The target is the HTH LytTR-type domain-containing protein from Chitinophaga caeni.

Target sequence: MVERAHVRTGATGTVPPTAHPDIVLITRHYYVVIENIAYFYRDGNNVFIRLITSEDYILNQSLDAIEPRLDKRYFSRVPRYMIANHDAINAYHPLKQGKLGLTLRPEYREPVYVSKPTARKFKQWFEV

Starting minibinder sequence: MKVFELDNPPYTKKELAKIQKAIKEGYISKEEVKLIEKLFKKYKHLNGLAIKKESDGKWKAWEEPNEKSGAKEADTLEEALEILEKLAKENQ

Structure prediction before any mutation:
């Protein structure tokens, strides 16, 4: 890439003006096959869809808006901030005080828990 | 087989971070991004309409895959958006 460095001020040879990356935006009508969705999650004020490839896309929809559109045989609201594909849950293990820890595929950045009040319903759903 | 439709443009988390960094560093303004997204929302059913802000502050607009063969340069964002909207109407 040809540098746009025209700076001769001071004749010092100091750091040249840096080229910045070109910013490109492209329309793309993109559908994801449901089986390729690992889980939806909320992170701060944003909702993301994470694919089985570990790629995340931002969504402009709440988890509450997404959840009723999904087949509940295959997707479940696990903690309040996540809707997981059955196939994305590798395992669960008991924790203290009746909680469950989940092992997700792809791995989520922090531990994922099922609360005590939800644990029985989760086990019934997951083990079907 | 069912599908889930992503927003258009479908920003990955990484792409969103790059755009936000570019805004923070002044390479593109938040207003410029919002104007582009407004046009893209109007034509959200289309694929491959593309706009680039170059390092010199000029713009290119094209229809994929024709950046090298068919991109049109513009001095302002307004001009670039006019090019994109013309391309969008030609694809209806």
């Amino acid at each position: 890439m040809v540098e746009r460095a025209h700076v001769r001020t001071g004749a010092t040879g100091t750091v040249p003006p840096t080229a910045h990356p070109d910013i490109v935006l492209i329309t793309r009508h993109y559908y994801v096959v449901i089986e390729n969705i690992a889980y939806f999650y909320r992170d701060g004020n944003n909702v993301f869809i994470r694919l089985i490839t570990s790629e995340d896309y931002i969504l402009n929809q709440s988890l509450d808006a997404i959840e009723p559109r999904l087949d509940k045989r295959y997707f479940s609201r696990v903690p309040r901030y996540m809707i997981a594909n059955h196939d994305a849950i590798n395992a669960y293990h008991p924790l203290k005080q009746g909680k469950l820890g989940l092992t997700l595929r792809p791995e989520y950045r922090e531990p994922v828990y099922v609360s005590k009040p939800t644990a029985r319903k989760f086990k019934q759903w997951f083990e079907v | 087989m069912k599908v889930f439709e992503l927003d258009n443009p479908p920003y990955t988390k990484k792409e969103l971070a790059k755009i936000q960094k570019a805004i923070k560093e002044g390479y593109i303004s938040k207003e410029e991004v919002k104007l582009i997204e407004k046009l893209f929302k109007k034509y959200k059913h289309l694929n491959g309409l593309a706009i680039k802000k170059e390092s010199d502050g000029k713009w290119k607009a094209w229809e994929e895959p024709n950046e090298k063969s068919g991109a049109k340069e513009a001095d302002t964002l307004e001009e670039a958006l006019e090019i994109l909207e013309k391309l969008a109407k030609e694809n209806q």

All structures and binding effects here are a prediction model's estimates, presumably reasonable but not measured.

The first variant, K13R with I51E, is predicted to be harmful. Binder Arg13 keeps the lysine's salt bridge to target Asp43 and adds a hydrogen bond to Tyr41. Glu51, however, loses the isoleucine's packing and backbone hydrogen bond with target Leu25, and the pose shifts. A charge beside that nonpolar residue is the likelier problem.

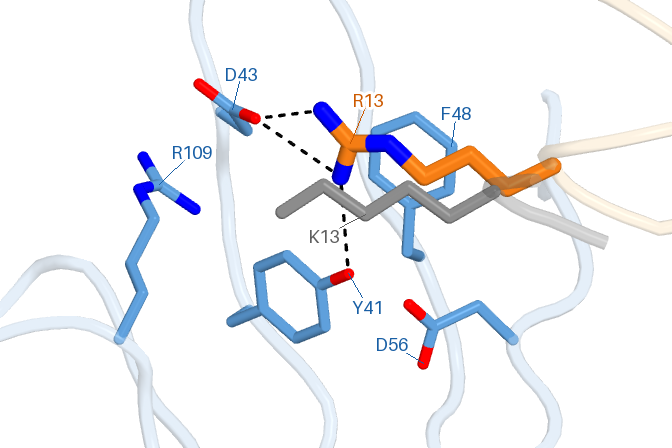
K13R near target Tyr41, Asp43 and Asp56, with the old side chain gray, the new one orange and target residues blue. In every panel, a dashed line is a polar contact in that particular model; the description keeps to bonds found in a majority of the models.

With D7E and Y27R, predicted binding is stronger. Binder Arg27 lies against target His20 and Pro21, as the tyrosine does, and also donates a hydrogen bond to the Pro21 backbone. Glu7 gives up the aspartate's hold on target Asn60, while nearby contacts rearrange. Either substitution could be responsible, and both enter the working design.

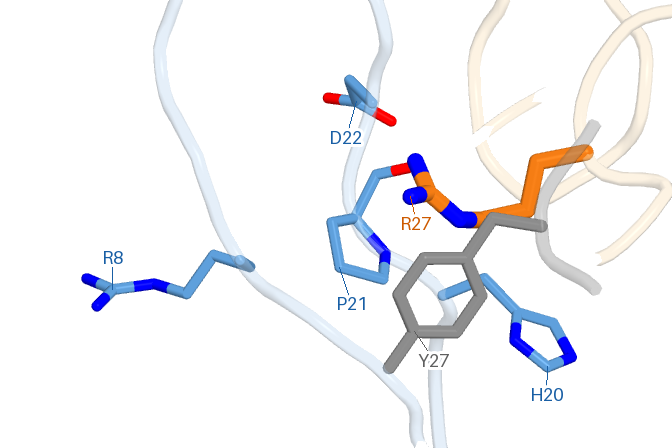
Y27R beside target His20, Pro21 and Asp22.

E25K with E64V is predicted to be very harmful. Binder position 25 has no lasting target contact in either form, and Val64 meets target Ile26 just as the glutamate does. These local contacts do not explain the loss.

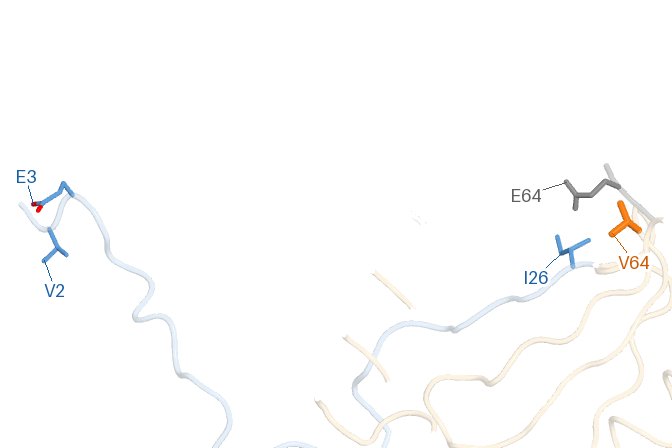
E64V with target Val2, Glu3 and Ile26.

L6K and E15D make predicted binding much weaker, and the binder can no longer be placed reliably. In the working design, Leu6 rests against target Tyr30 and pairs with its backbone, while Glu15 forms a salt bridge to target Arg28. Lysine may suit the aromatic surface poorly, and the shorter aspartate may not reach the arginine.

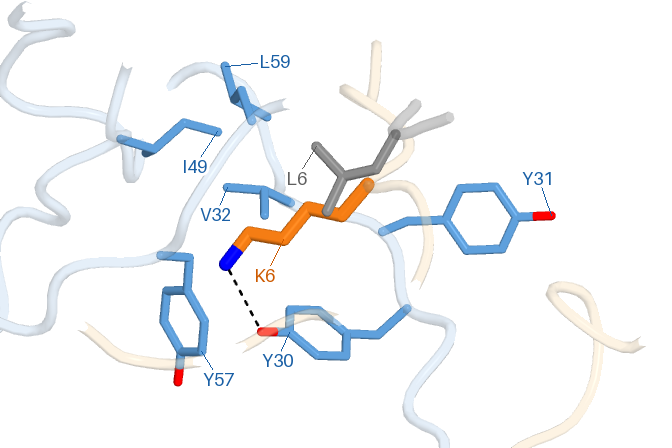
L6K among target Tyr30, Val32, Ile49 and Tyr57.

The pair A22L and E54K is predicted to be harmful. Binder Leu22 keeps target Ile23 and reaches Thr9, and Lys54 replaces a negative charge close to target Asp22. Both changes look attractive locally, so the cost may lie elsewhere: binder Glu5 and Asn8 lose hydrogen bonds to target Arg69 and Ile58.

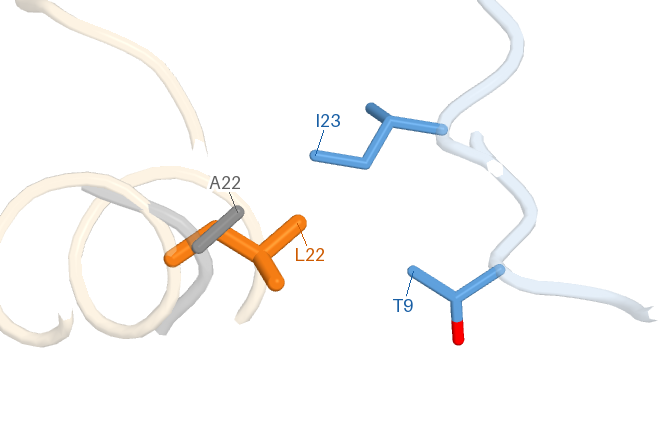
A22L near target Thr9 and Ile23, with the old binder superimposed on the new pose.

Predicted binding is much weaker with E5Y and E54A. Binder Tyr5 retains the backbone hydrogen bond to target Arg69 and adds contact with Tyr31, while Ala54 removes the like charge near target Asp22. Nothing in these contacts accounts for the decline.

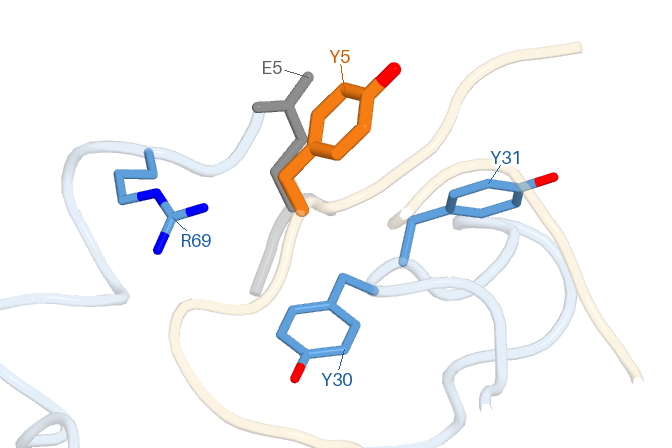
E5Y beside target Tyr30, Tyr31 and Arg69.

Combining E25P with R27N is predicted to be very harmful, leaving the binding arrangement uncertain. Asparagine may be too short to reproduce binder Arg27's hydrogen bond to target Pro21. Proline, which lacks a backbone NH, could also disturb the binder's first helix.

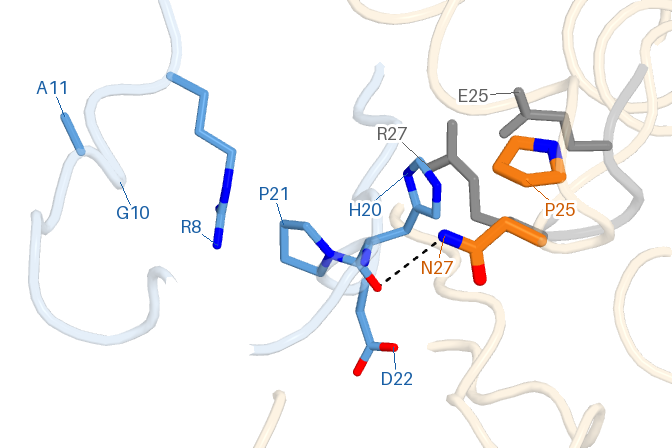
R27N and E25P, with target residues including Arg8, His20 and Pro21.

K2I with F40M weakens predicted binding. Binder Ile2 keeps its backbone pairing with target Ile34 and adds packing there. In the second helix, Phe40 spans target Leu25, Ile26 and Thr27, whereas Met40 reaches only Thr27. Losing the ring's broad coverage may outweigh the added contact.

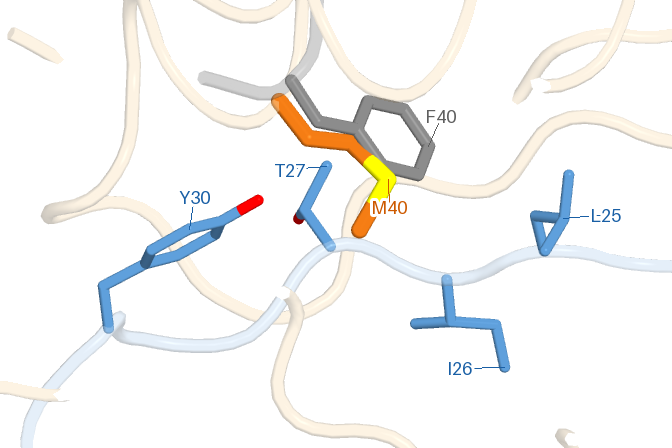
F40M near target Leu25, Ile26 and Thr27.

When F40M is paired with P9R instead, predicted binding is much weaker. This time binder Met40 keeps the phenylalanine's partners. Arg9 gains a hydrogen bond to the backbone of target Ile26 but sits close to target Arg28. Charge repulsion and the loss of proline's rigidity in this loop may both contribute.

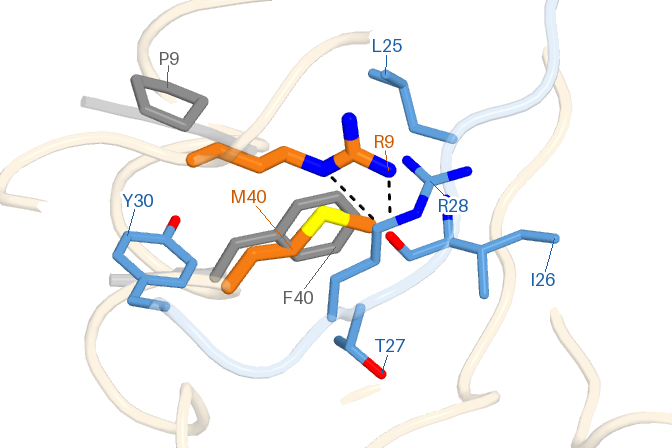
F40M and P9R with target Leu25 through Arg28 and Tyr30.

E5V and K44Q together are predicted to be very harmful. Binder Val5 loses the backbone hydrogen bond to target Arg69 and only grazes Tyr30 and Tyr31. Gln44 loses the lysine's packing and backbone pairing with target Tyr30. A substitution can thus cost main-chain bonds, presumably by changing how the chain lies.

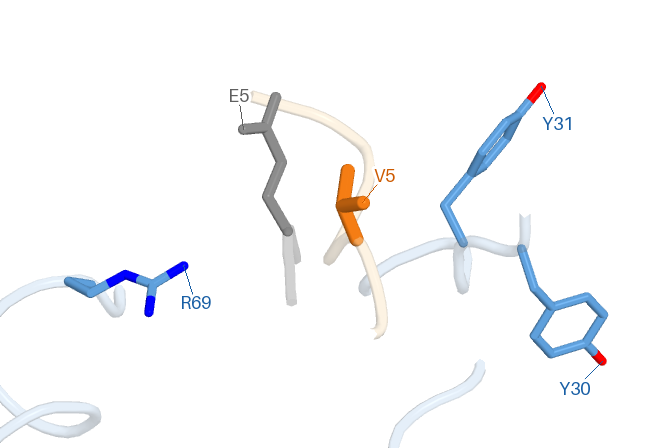
E5V next to target Tyr30, Tyr31 and Arg69.

The variant carrying I51Q and K52R has much weaker predicted binding. In the binder's second strand, Gln51 loses the backbone hydrogen bond to target Leu25. Arg52, though still positive, loses the salt bridge to target Asp22. Together they appear to loosen the pairing between binder and target strands.

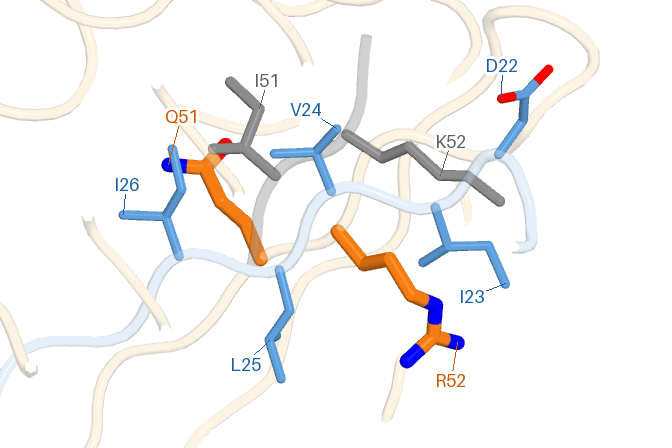
I51Q and K52R along target Asp22 through Ile26.

E37F with I51T is predicted to be very harmful. Binder Thr51 preserves the backbone bond to target Leu25 but loses the packing, while Phe37 comes into contact with that leucine. Threonine branches like isoleucine but is smaller and more polar, which may matter here, though the bulky new ring could share the blame.

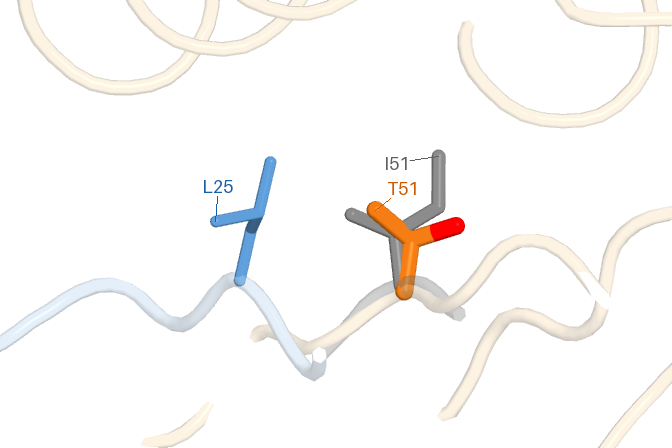
I51T beside target Leu25, with the old binder superimposed on the new pose.

Introducing K2L and F40H leaves predicted binding much weaker. Binder Leu2 maintains the backbone bond to target Ile34, and His40 still touches target Leu25, Ile26 and Thr27. With the partners unchanged, one possible explanation is that the more polar ring suits this largely nonpolar patch less well.

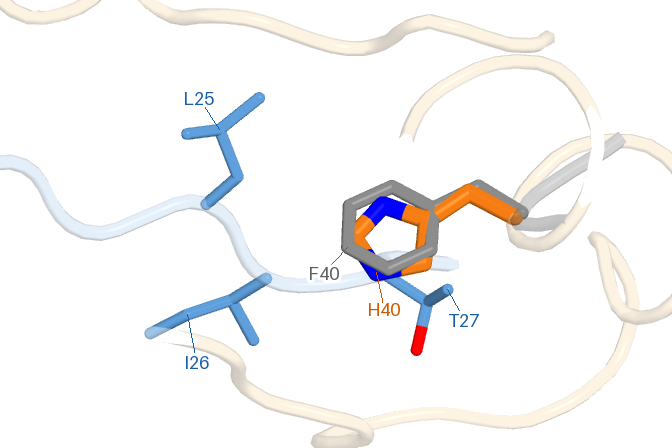
F40H against target Leu25, Ile26 and Thr27, with the old binder overlaid on the new pose.

Y11I with N47S is predicted to be helpful. Binder Ile11 keeps the contact with target Leu25 and the backbone pairing with Ile58, and now also nestles against Ile58, a plausible match of aliphatic side chains. Ser47 forms a hydrogen bond to the backbone of target His29, which Asn47 only touches in the working design. Their contributions cannot be separated, and both are carried forward alongside D7E and Y27R.

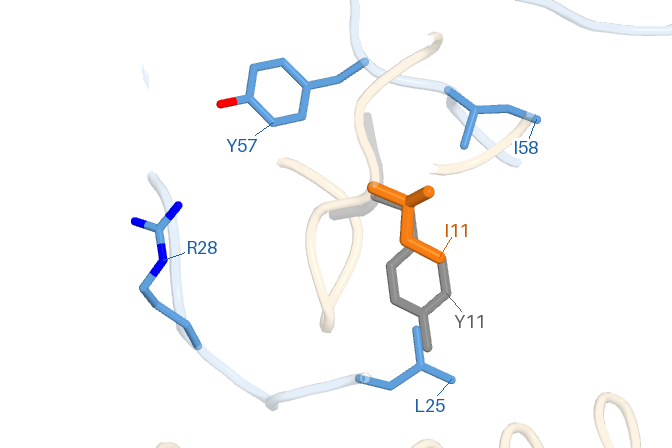
Y11I among target Leu25, Arg28, Tyr57 and Ile58.

N8E with the reversal S47N makes predicted binding much weaker. Binder Asn8 contacts target Thr27 and bonds to the Arg28 backbone, whereas Glu8 turns to target Asn60. Asn47 loses the serine's bond to target His29. Both changes reduce the hold on the same stretch of target, so the reversal does not isolate serine's value.

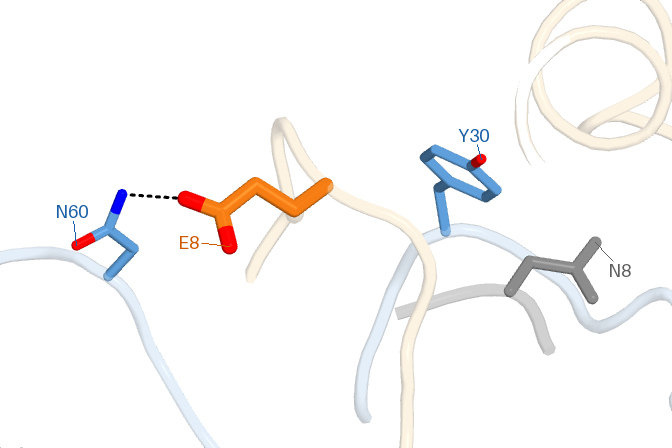
N8E with target Tyr30 and Asn60, the old binder overlaid on the new pose.

A50V and E54T are predicted to be very harmful. Binder Val50 meets target Ile26 as alanine does, and Thr54 makes fuller contact with target Asp22. Valine might crowd the paired strands, and contacts shift around the binder's first strand, but the cause is unclear.

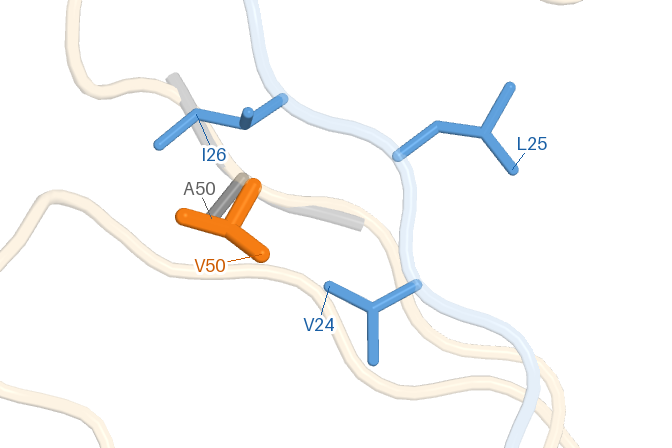
A50V by target Val24, Leu25 and Ile26, with the old binder superimposed on the new pose.

With I51N and K53M, predicted binding is much weaker, and no dependable binding arrangement emerges. In the working design, Ile51 and Lys53 pair with the backbones of target Leu25 and Ile23. Asparagine is polar and less inclined than isoleucine to form a strand, so it may undermine this pairing.

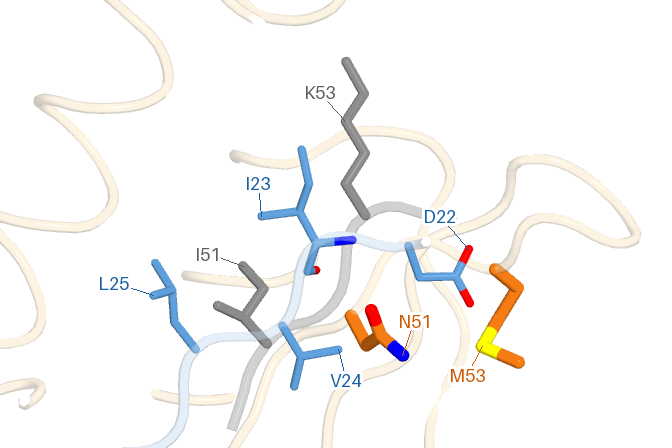
I51N and K53M along target Asp22 through Leu25, with the variant placed on the earlier design's pose.

The best design overall carries D7E, Y11I, Y27R and N47S. Its predicted binding is much stronger than the starting design's, and its interface is modelled with confidence.

Final sequence: MKVFELENPPITKKELAKIQKAIKEGRISKEEVKLIEKLFKKYKHLSGLAIKKESDGKWKAWEEPNEKSGAKEADTLEEALEILEKLAKENQ

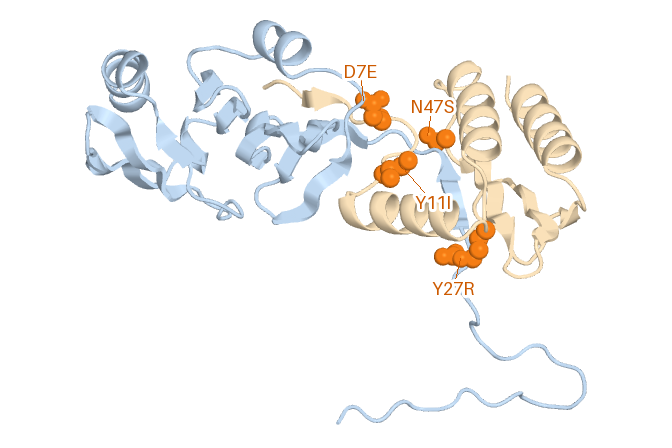
The whole final complex, with the target pale blue, the binder pale orange and the side chains that differ from the start as orange spheres.

For this target, the predictions favor extensive backbone pairing supported by nonpolar side chains. Binder positions 2, 4 and 6 pair with target Ile34, Val32 and Tyr30, with Phe4 and Leu6 supplying hydrophobic bulk. Binder Ile11 pairs with and leans on target Ile58, and Lys13 pairs with target Asp56 while offering Asp43 a positive charge. The binder's second strand follows target Ile23 through Thr27, where the favored combination is a small Ala50, a nonpolar Ile51 and the nearby ring of Phe40. In the loops, the predictions favor Asn8 and Ser47, compact polar residues that bond to the target backbone, along with Glu7 near target Asn60 and Arg27 near target His20.

They disfavor variants with polar residues at binder position 51, lysine at 6, methionine or histidine at 40, arginine at 9 or proline at 25. No variant replacing binder Glu54 improves predicted binding, despite its proximity to target Asp22. Because every substitution comes with a partner, each of these single-position preferences remains an inference.